# Binding the strands of a ketosteroid isomerase homolog

How do we get a nanobody to hold on to a run of β-strands? This site, on a ketosteroid isomerase homolog from Actinomycetes, puts charged side chains, hydrophobic ones and bare glycine backbone close together. A binder has to cover the greasy parts while compensating any polar group it takes away from water.

Here is the target: MTTDHDVLRQHIAEWVELFNRGDAAAVDEFYADDGLLVPVPGHPVSGPARTAATQYLMDRGARMSAEVRRCYVAGDIALLIVDWALEGIGMVGTATDVLRREADGRWRYVIDNPAGVG

And here is our starting nanobody: QVQLQESGGGLVQAGGSLRLSCAASGRTDSTYLTGWFRQAPGKEREFVAAIFWSGLTAYDADSVKGRFAISRDNAKNTVYLQMNSLKPEDTAVYYCAAARRGGLVGDEENWDYWGQGTQVTVSS

Computed backbone of the complex, before any changes:
């Protein structure tokens, strides 16, 4: 039996796999149309700017690893606390990510916040 | 406040192994990342490895990868650095450090708490 927690952990694993393949277009499919990425605290981006921010890290040869520390689900909204590391760059962090279960049944990022409380 | 105490250093022949321990006390729930730095004589302190509470790890890419392993026992609030295949170049004071937030691991300013260090000496 697949739980929402299992689905959300799989979402993160698949995101990481596609990121590490360098497939920015495929990674974009994990975001709601109005989904935000906050690559720098206080400076959210969406749409093409979001995809460009992801592609920038891929172009620098960054390799992501991640572990979901906490997963909270309230109906169709989820908050994930995700520890991550970018090898090659020497950067680590803990994200606070908000996802929404959309009408097609898939969870998508509404807020991808890699700096977390930063 | 968090206090960090290293142990397990000592003298070992090249090719040997040591396990360092870093025991944490105080408000340990405020530290999500614990790691190791080292400082060889006449050199700047450098990042070695780090581990999150979750078990996710990061290593210095070339100098220790495949030879050193970081792990943690959360019940004991202790982080370990297993050092295998030691070389004279690994001779250094090893410092435990902890951080409350992420960032570039090599920037010492990103690490909030530091231990006193433990000497590791690898003879040829």
């Amino acid at each position: 039996m697949t739980t929402d927690h299992d689905v959300l952990r799989q979402h993160i694993a698949e995101w990481v796999e596609l990121f590490n393949r360098g497939d920015a277009a495929a990674v974009d499919e994990f975001y709601a149309d109005d989904g935000l990425l906050v690559p720098v605290p206080g400076h959210p981006v969406s749409g093409p700017a979001r995809t460009a921010a992801t592609q920038y890290l891929m172009d620098r040869g960054a390799r992501m690893s991640a572990e979901v520390r906490r997963c909270y689900v309230a109906g169709d909204i989820a908050l994930l606390i995700v520890d991550w590391a970018l090898e090659g760059i020497g950067m680590v962090g803990t994200a606070t990510d908000v996802l929404r279960r959309e009408a097609d049944g898939r969870w998508r990022y509404v807020i991808d916040n890699p700096a977390g409380v930063g | 406040q968090v206090q960090l105490q290293e142990s397990g250093g000592g003298l070992v022949q090249a090719g040997g192994s040591l396990r360092l321990s870093c025991a944490a006390s105080g408000r340990t729930d405020s530290t999500y990342l614990t790691g190791w730095f080292r400082q060889a004589p006449g050199k700047e302190r450098e990042f070695v490895a780090a581990i999150f509470w979750s078990g996710l790890t990061a290593y210095d890419a070339d100098s220790v990868k495949g030879r050193f392993a970081i792990s943690r026992d959360n019940a004991k609030n202790t982080v370990y650095l297993q050092m295998n295949s030691l070389k004279p170049e690994d001779t250094a004071v090893y410092y435990c450090a902890a951080a409350r937030r992420g960032g570039l691991v090599g920037d010492e300013e990103n690490w909030d708490y530091w231990g006193q260090g433990t000497q590791v000496t690898v003879s040829s």

Nothing has been assayed; every structure and every effect on binding is a model's prediction. Numbering is sequential along each chain, with no antibody scheme.

At the start, the binder's CDR2 lays F52, S54 and L56 around target D83, while CDR3 makes backbone hydrogen bonds to target G90 and V92. Binder Y32, in CDR1, rests on target R69, and framework K65 forms a salt bridge with target E87. Each trial modifies the best design so far, which we call the parent.

## F52→M and L104→T

It seems from the prediction that F52→M and L104→T, placed in the parent, are very unfavorable to binding. In the parent, F52 covers target D83, V92 and G93, and L104 leans on target M91. The variant cannot be placed reliably, so lost hydrophobic packing is only a guess.

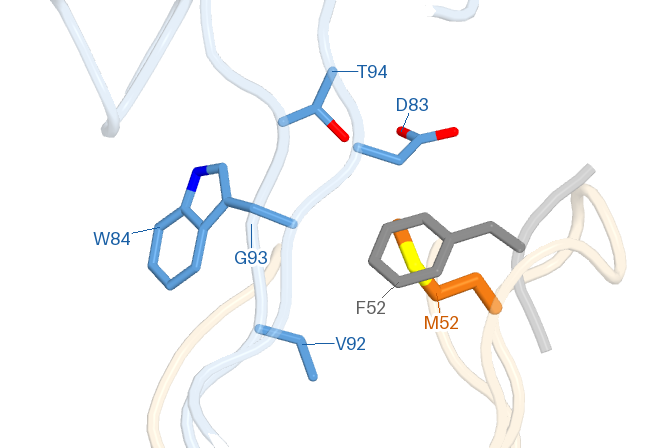
F52→M beside target D83, V92 and G93, with the old side chain gray, the new one orange and the target blue. These views use one predicted model apiece and draw its polar contacts as dashes; some don't hold up in repeat predictions, and the text doesn't count them.

## S54→P and R101→I

We alter the binder by S54→P and R101→I, and its predicted grip loosens sharply. The parent's S54 hydrogen-bonds to target D83, whereas its R101, in CDR3, has no stable partner. No dependable pose emerges, but proline lacks serine's hydroxyl and may distort CDR2.

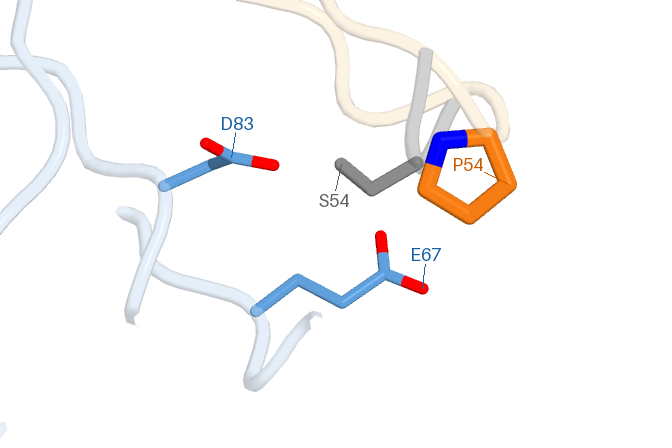
S54→P beside target E67 and D83.

## G102→D, G103→A and L104→Q

Versus the parent, the G102→D, G103→A, L104→Q variant is predicted to be much the weaker binder. This stretch of CDR3 normally bonds to the backbone of target V92 and covers target M91. Replacing flexible glycines could upset that fit, though the variant's position is too uncertain to tell.

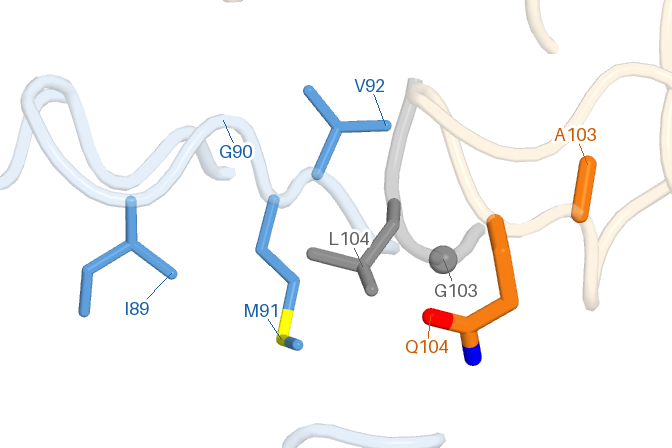
L104→Q and G103→A, laid onto the parent's pose, near target M91 and V92.

## F52→L, W53→R and L56→F

From what the model says, combining F52→L, W53→R and L56→F likely enhances binding. Binder F56 keeps leucine's contacts with target S65, A66, E67, D83 and W84, and adds A85. Binder L52 retains only target D83, and position 53 has no lasting contact either way. Meanwhile, binder Y32 leaves target R69 to hydrogen-bond with the backbone of G93 and T94.

A flat ring plausibly suits these strands, but we cannot yet divide the credit. All three changes enter the new parent.

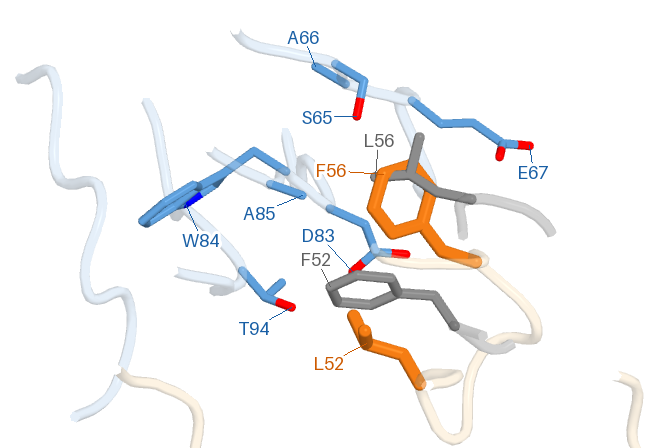
L56→F and F52→L among target S65, E67, D83, W84 and A85.

## S54→P and G102→S

Placed in this parent, S54→P with G102→S seems, by computation, highly unfavorable to binding. The parent's S54 touches target R69 and bonds to D83, while its G102 just grazes target V92. Again there is no trustworthy pose, which casts suspicion on the proline without isolating it.

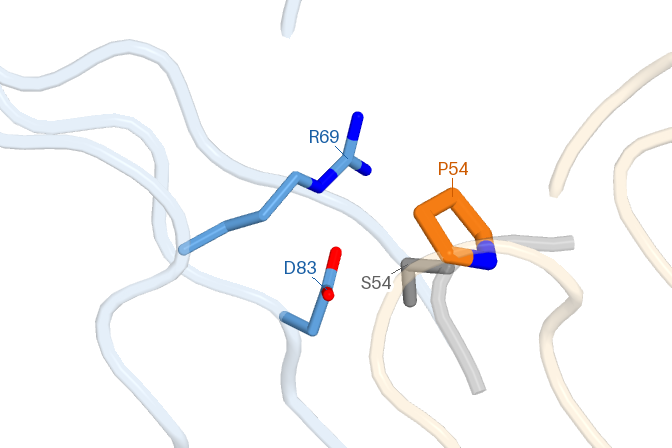
S54→P beside target R69 and D83.

## Y32→T

Now we make Y32→T alone, and the modelled grip loosens. Tyrosine reaches from CDR1 to pack against and hydrogen-bond with target G93 and T94. Threonine, presumably too short, finds no steady partner.

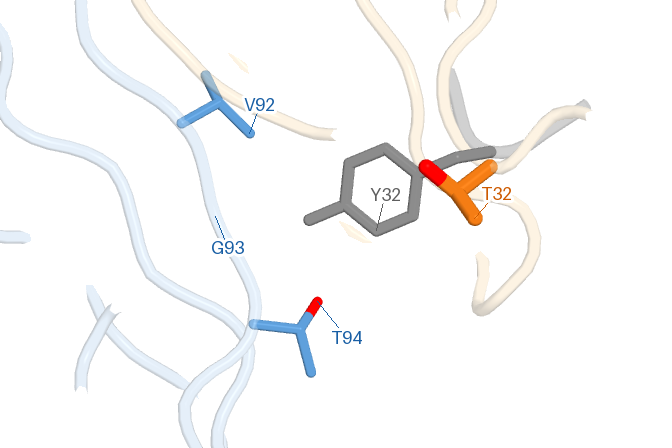
Y32→T near target V92, G93 and T94.

## F56→I and Y59→M

Against the parent, the F56→I, Y59→M variant is expected to be the weaker binder. Isoleucine misses target W84, and methionine gives up the CDR2 tyrosine's contact with target G90. A branched chain may cover the strands less well than a ring, but either change could contribute.

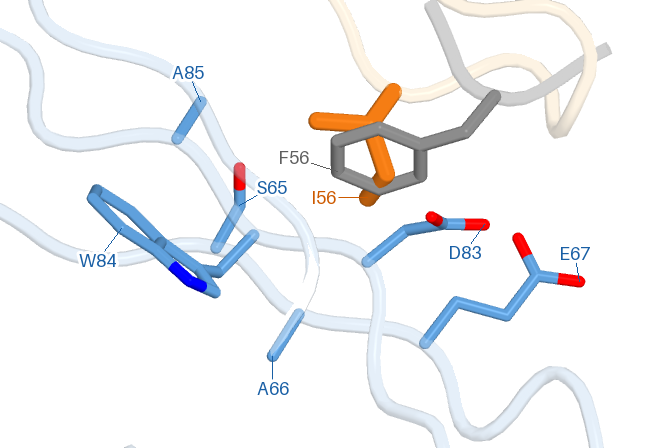
F56→I among target S65, E67, D83, W84 and A85.

## L33→V

The model says that L33→V likely diminishes binding a great deal. This CDR1 leucine sits against target V92, which the shorter valine hardly reaches. The pose shifts, and binder A58 and Y59 lose their contacts too. We can infer that reach matters here, beyond simply being hydrophobic.

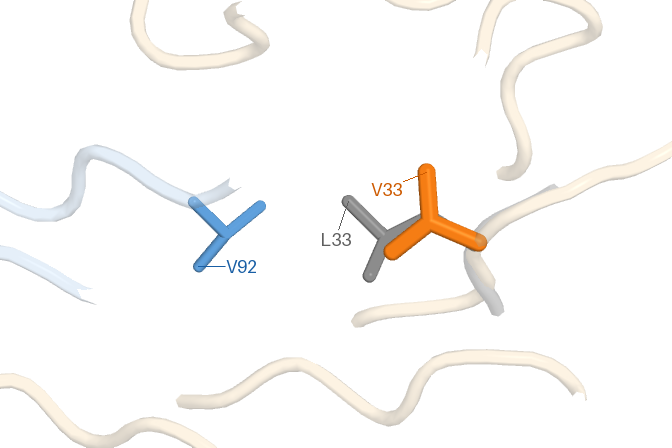
L33→V beside target V92.

## L33→V, R101→I and G102→S

In the prediction, L33→V, R101→I and G102→S together seem strongly unfavorable to binding. Binder position 101 stays unengaged, and position 102 brushes target A115 instead of V92. This time binder V33 does meet target V92, so losing that contact cannot be the whole story. What both valine variants share is a shifted pose.

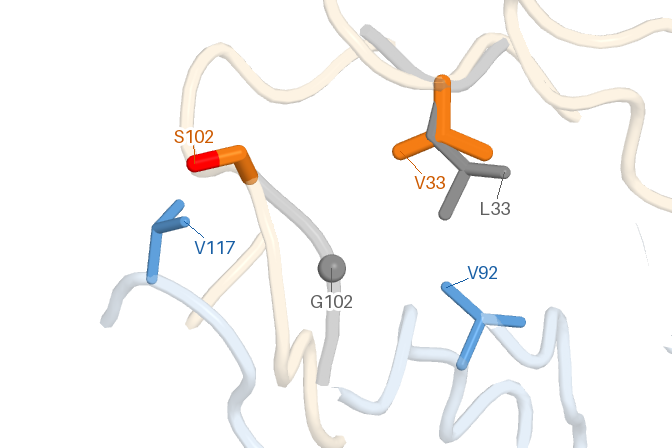
G102→S and L33→V near target V92 and V117, with the parent laid onto the new pose.

## L33→I, F56→E and G103→I

With L33→I, F56→E and G103→I, the binder's computed grip becomes far looser. In the parent, L33 and G103 both engage target V92, and F56 lies against target E67 and D83. Those acids might repel a glutamate, although we have no reliable structure to check.

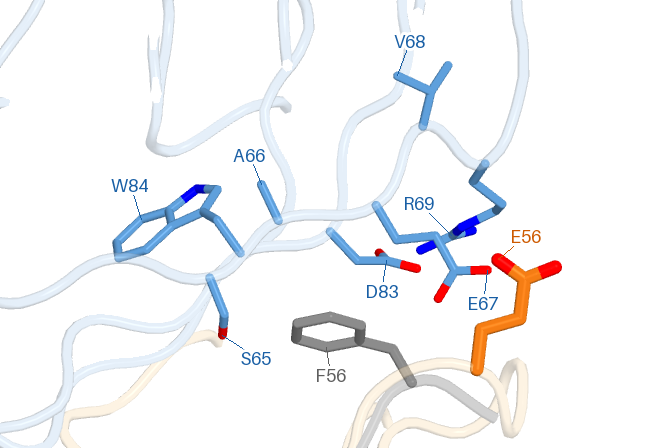
F56→E, laid onto the parent's pose, near target E67, R69 and D83.

## F56→L and A99→G

Compared with the parent, the F56→L, A99→G variant is predicted to bind far more weakly. Returning to leucine gives up target A85, and binder S54, A58 and Y59 also lose packing. This supports a role for the ring. Still, binder position 99, though without steady contact before or after, could matter if glycine makes CDR3 floppier.

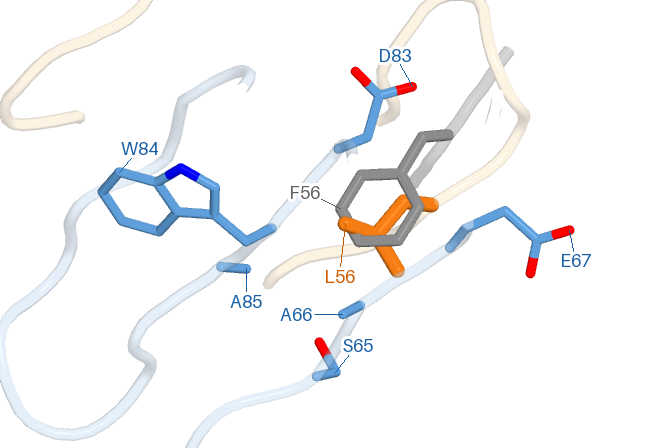
F56→L among target S65, E67, D83, W84 and A85.

## Y32→D and Y59→S

According to the model, Y32→D with Y59→S likely enhances binding. Binder D32 trades tyrosine's hydrogen bonds to target G93 and T94 for a salt bridge with target R69, while binder S59 lets go of target G90. Aspartate may supply compensation that threonine could not, though neither change is tested alone. Both pass into the new parent.

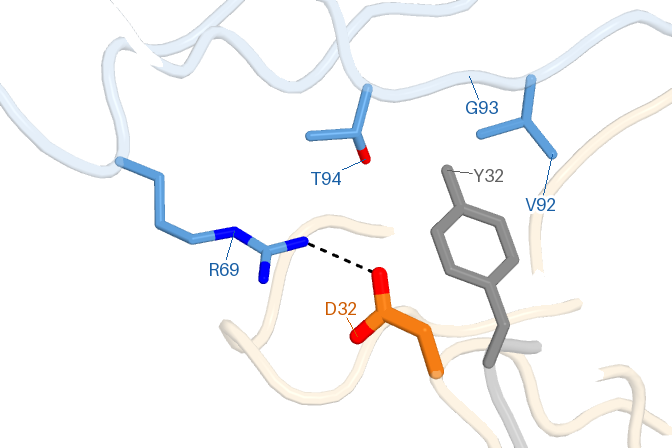
Y32→D with target R69, G93 and T94.

## V105→Y

Placed in this parent, V105→Y seems favorable to predicted binding. This CDR3 position keeps its backbone hydrogen bond to target G90 and its packing against G90 and V92, and now reaches target M91 as well. Binder A58 also regains target V92.

The added packing apparently outweighs two costs: binder D32 loses its salt bridge, and binder D62 approaches the like-charged target E87. We carry Y105 forward.

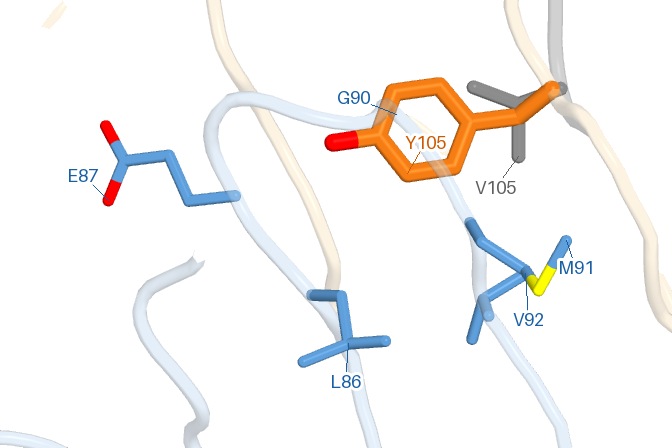
V105→Y beside target G90, M91 and V92.

## L33→D and F56→L

We alter the binder by L33→D and F56→L, and its expected grip slackens greatly. Both parent residues touch target V92, and the variant finds no convincing pose. A charge beside valine and the loss of the ring are each plausible penalties.

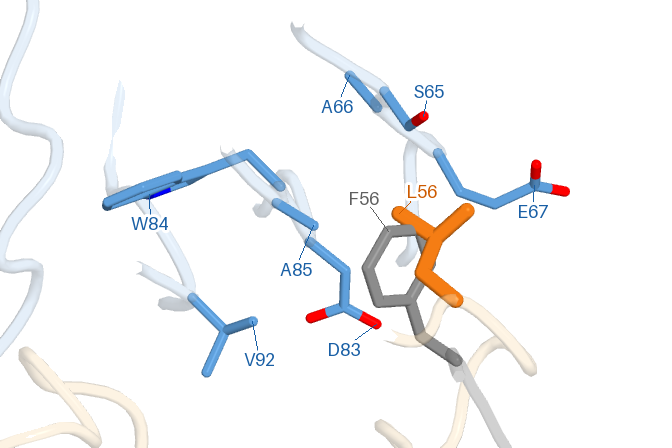
F56→L near target E67, D83, A85 and V92.

## L33→E, F56→W and G106→N

Versus the parent, the L33→E, F56→W, G106→N variant is modelled as a much weaker binder. The parent's L33 and F56 pack against the strands, while its G106 skims target G90. Glutamate's charge or tryptophan's bulk may interfere, but with the placement uncertain, contacts cannot settle it.

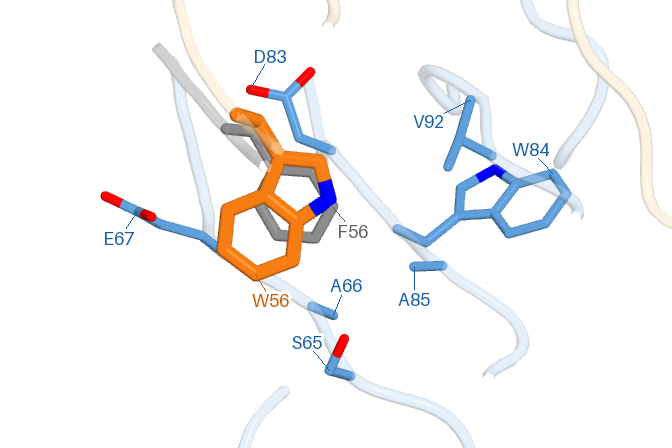
F56→W near target E67, D83, W84 and V92.

## L52→P and F56→L

From what the model says, L52→P with F56→L likely diminishes binding severely. The parent's L52 rests on target D83 and V92. No credible pose results; proline may bend CDR2 just as leucine shrinks its footprint.

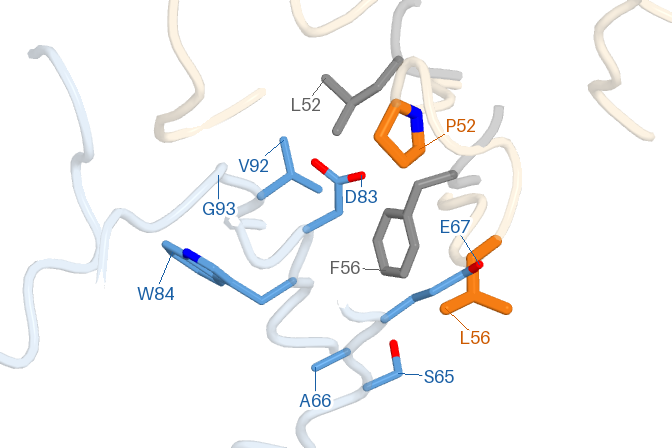
F56→L and L52→P near target E67, D83, V92 and G93.

## A58→W

On its own, A58→W seems very unfavorable to computed binding. In CDR2, tryptophan keeps alanine's contact with target V92 and adds target A85. But binder L33, L52 and F56 all lose target V92, suggesting that one large residue crowds out its neighbors.

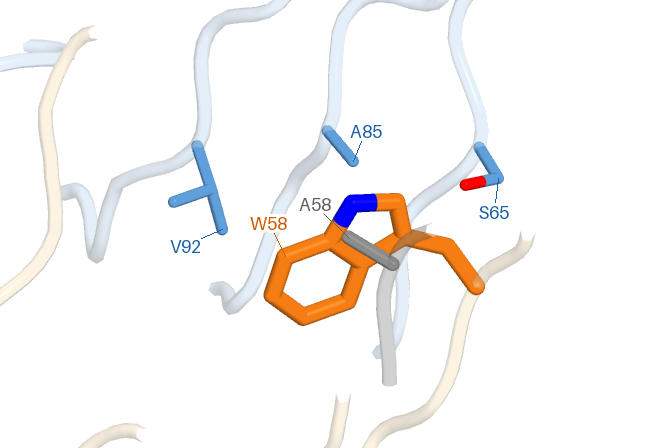
A58→W beside target S65, A85 and V92.

## Y105→Q and G106→T

We introduce Y105→Q and G106→T, and the predicted grip loosens markedly. Glutamine loses tyrosine's backbone bond to target G90 and only grazes target V92. Threonine, where glycine scarcely touched, now bonds to target G90 and packs against G90 and M91. That exchange apparently cannot replace the original CDR3 fit.

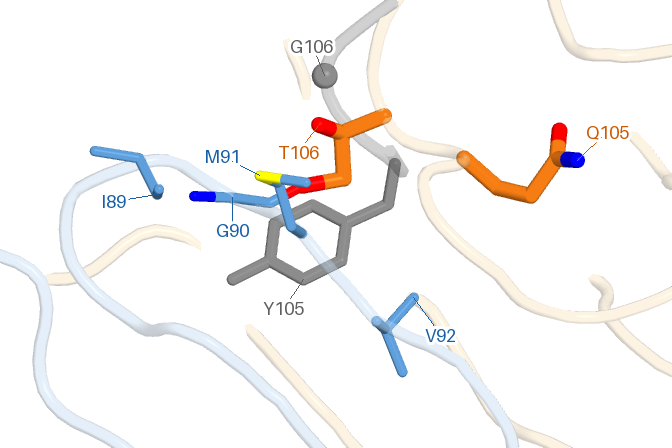
Y105→Q and G106→T near target G90, M91 and V92, with the parent laid onto the new pose.

## What this target wants

The best design carries Y32→D, F52→L, W53→R, L56→F, Y59→S and V105→Y. It is predicted to bind far better than the start, with a confidently modelled interface.

Here is its sequence: QVQLQESGGGLVQAGGSLRLSCAASGRTDSTDLTGWFRQAPGKEREFVAAILRSGFTASDADSVKGRFAISRDNAKNTVYLQMNSLKPEDTAVYYCAAARRGGLYGDEENWDYWGQGTQVTVSS

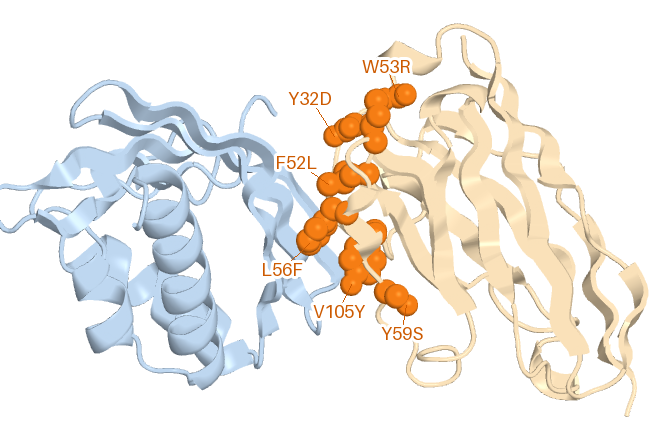
The final complex, with the target pale blue, the binder pale orange and side chains that differ from the start as orange spheres.

The predictions favor aromatic rings at two binder positions: F56 across target S65 to E67 and D83 to A85, and Y105 over target G90 to V92. Around target V92 they favor hydrophobic side chains of fitting size, namely binder L33, L52 and a small A58, with binder L104 on neighboring target M91.

The favored design also keeps its polar anchors. Binder S54 bonds to target D83, binder K65 pairs with target E87, and the backbones of binder G103 and Y105 bond to target V92 and G90. The case for binder D32, R53 and S59 is less clear, since each arrives with other changes and ends without a steady contact.

In the binder, the predictions argue against shortening L33 or putting bulk at 58. With less certainty, because these changes come in groups, they also discourage charge at 33, proline at 52 or 54, and replacing F56, Y105 or the CDR3 glycines.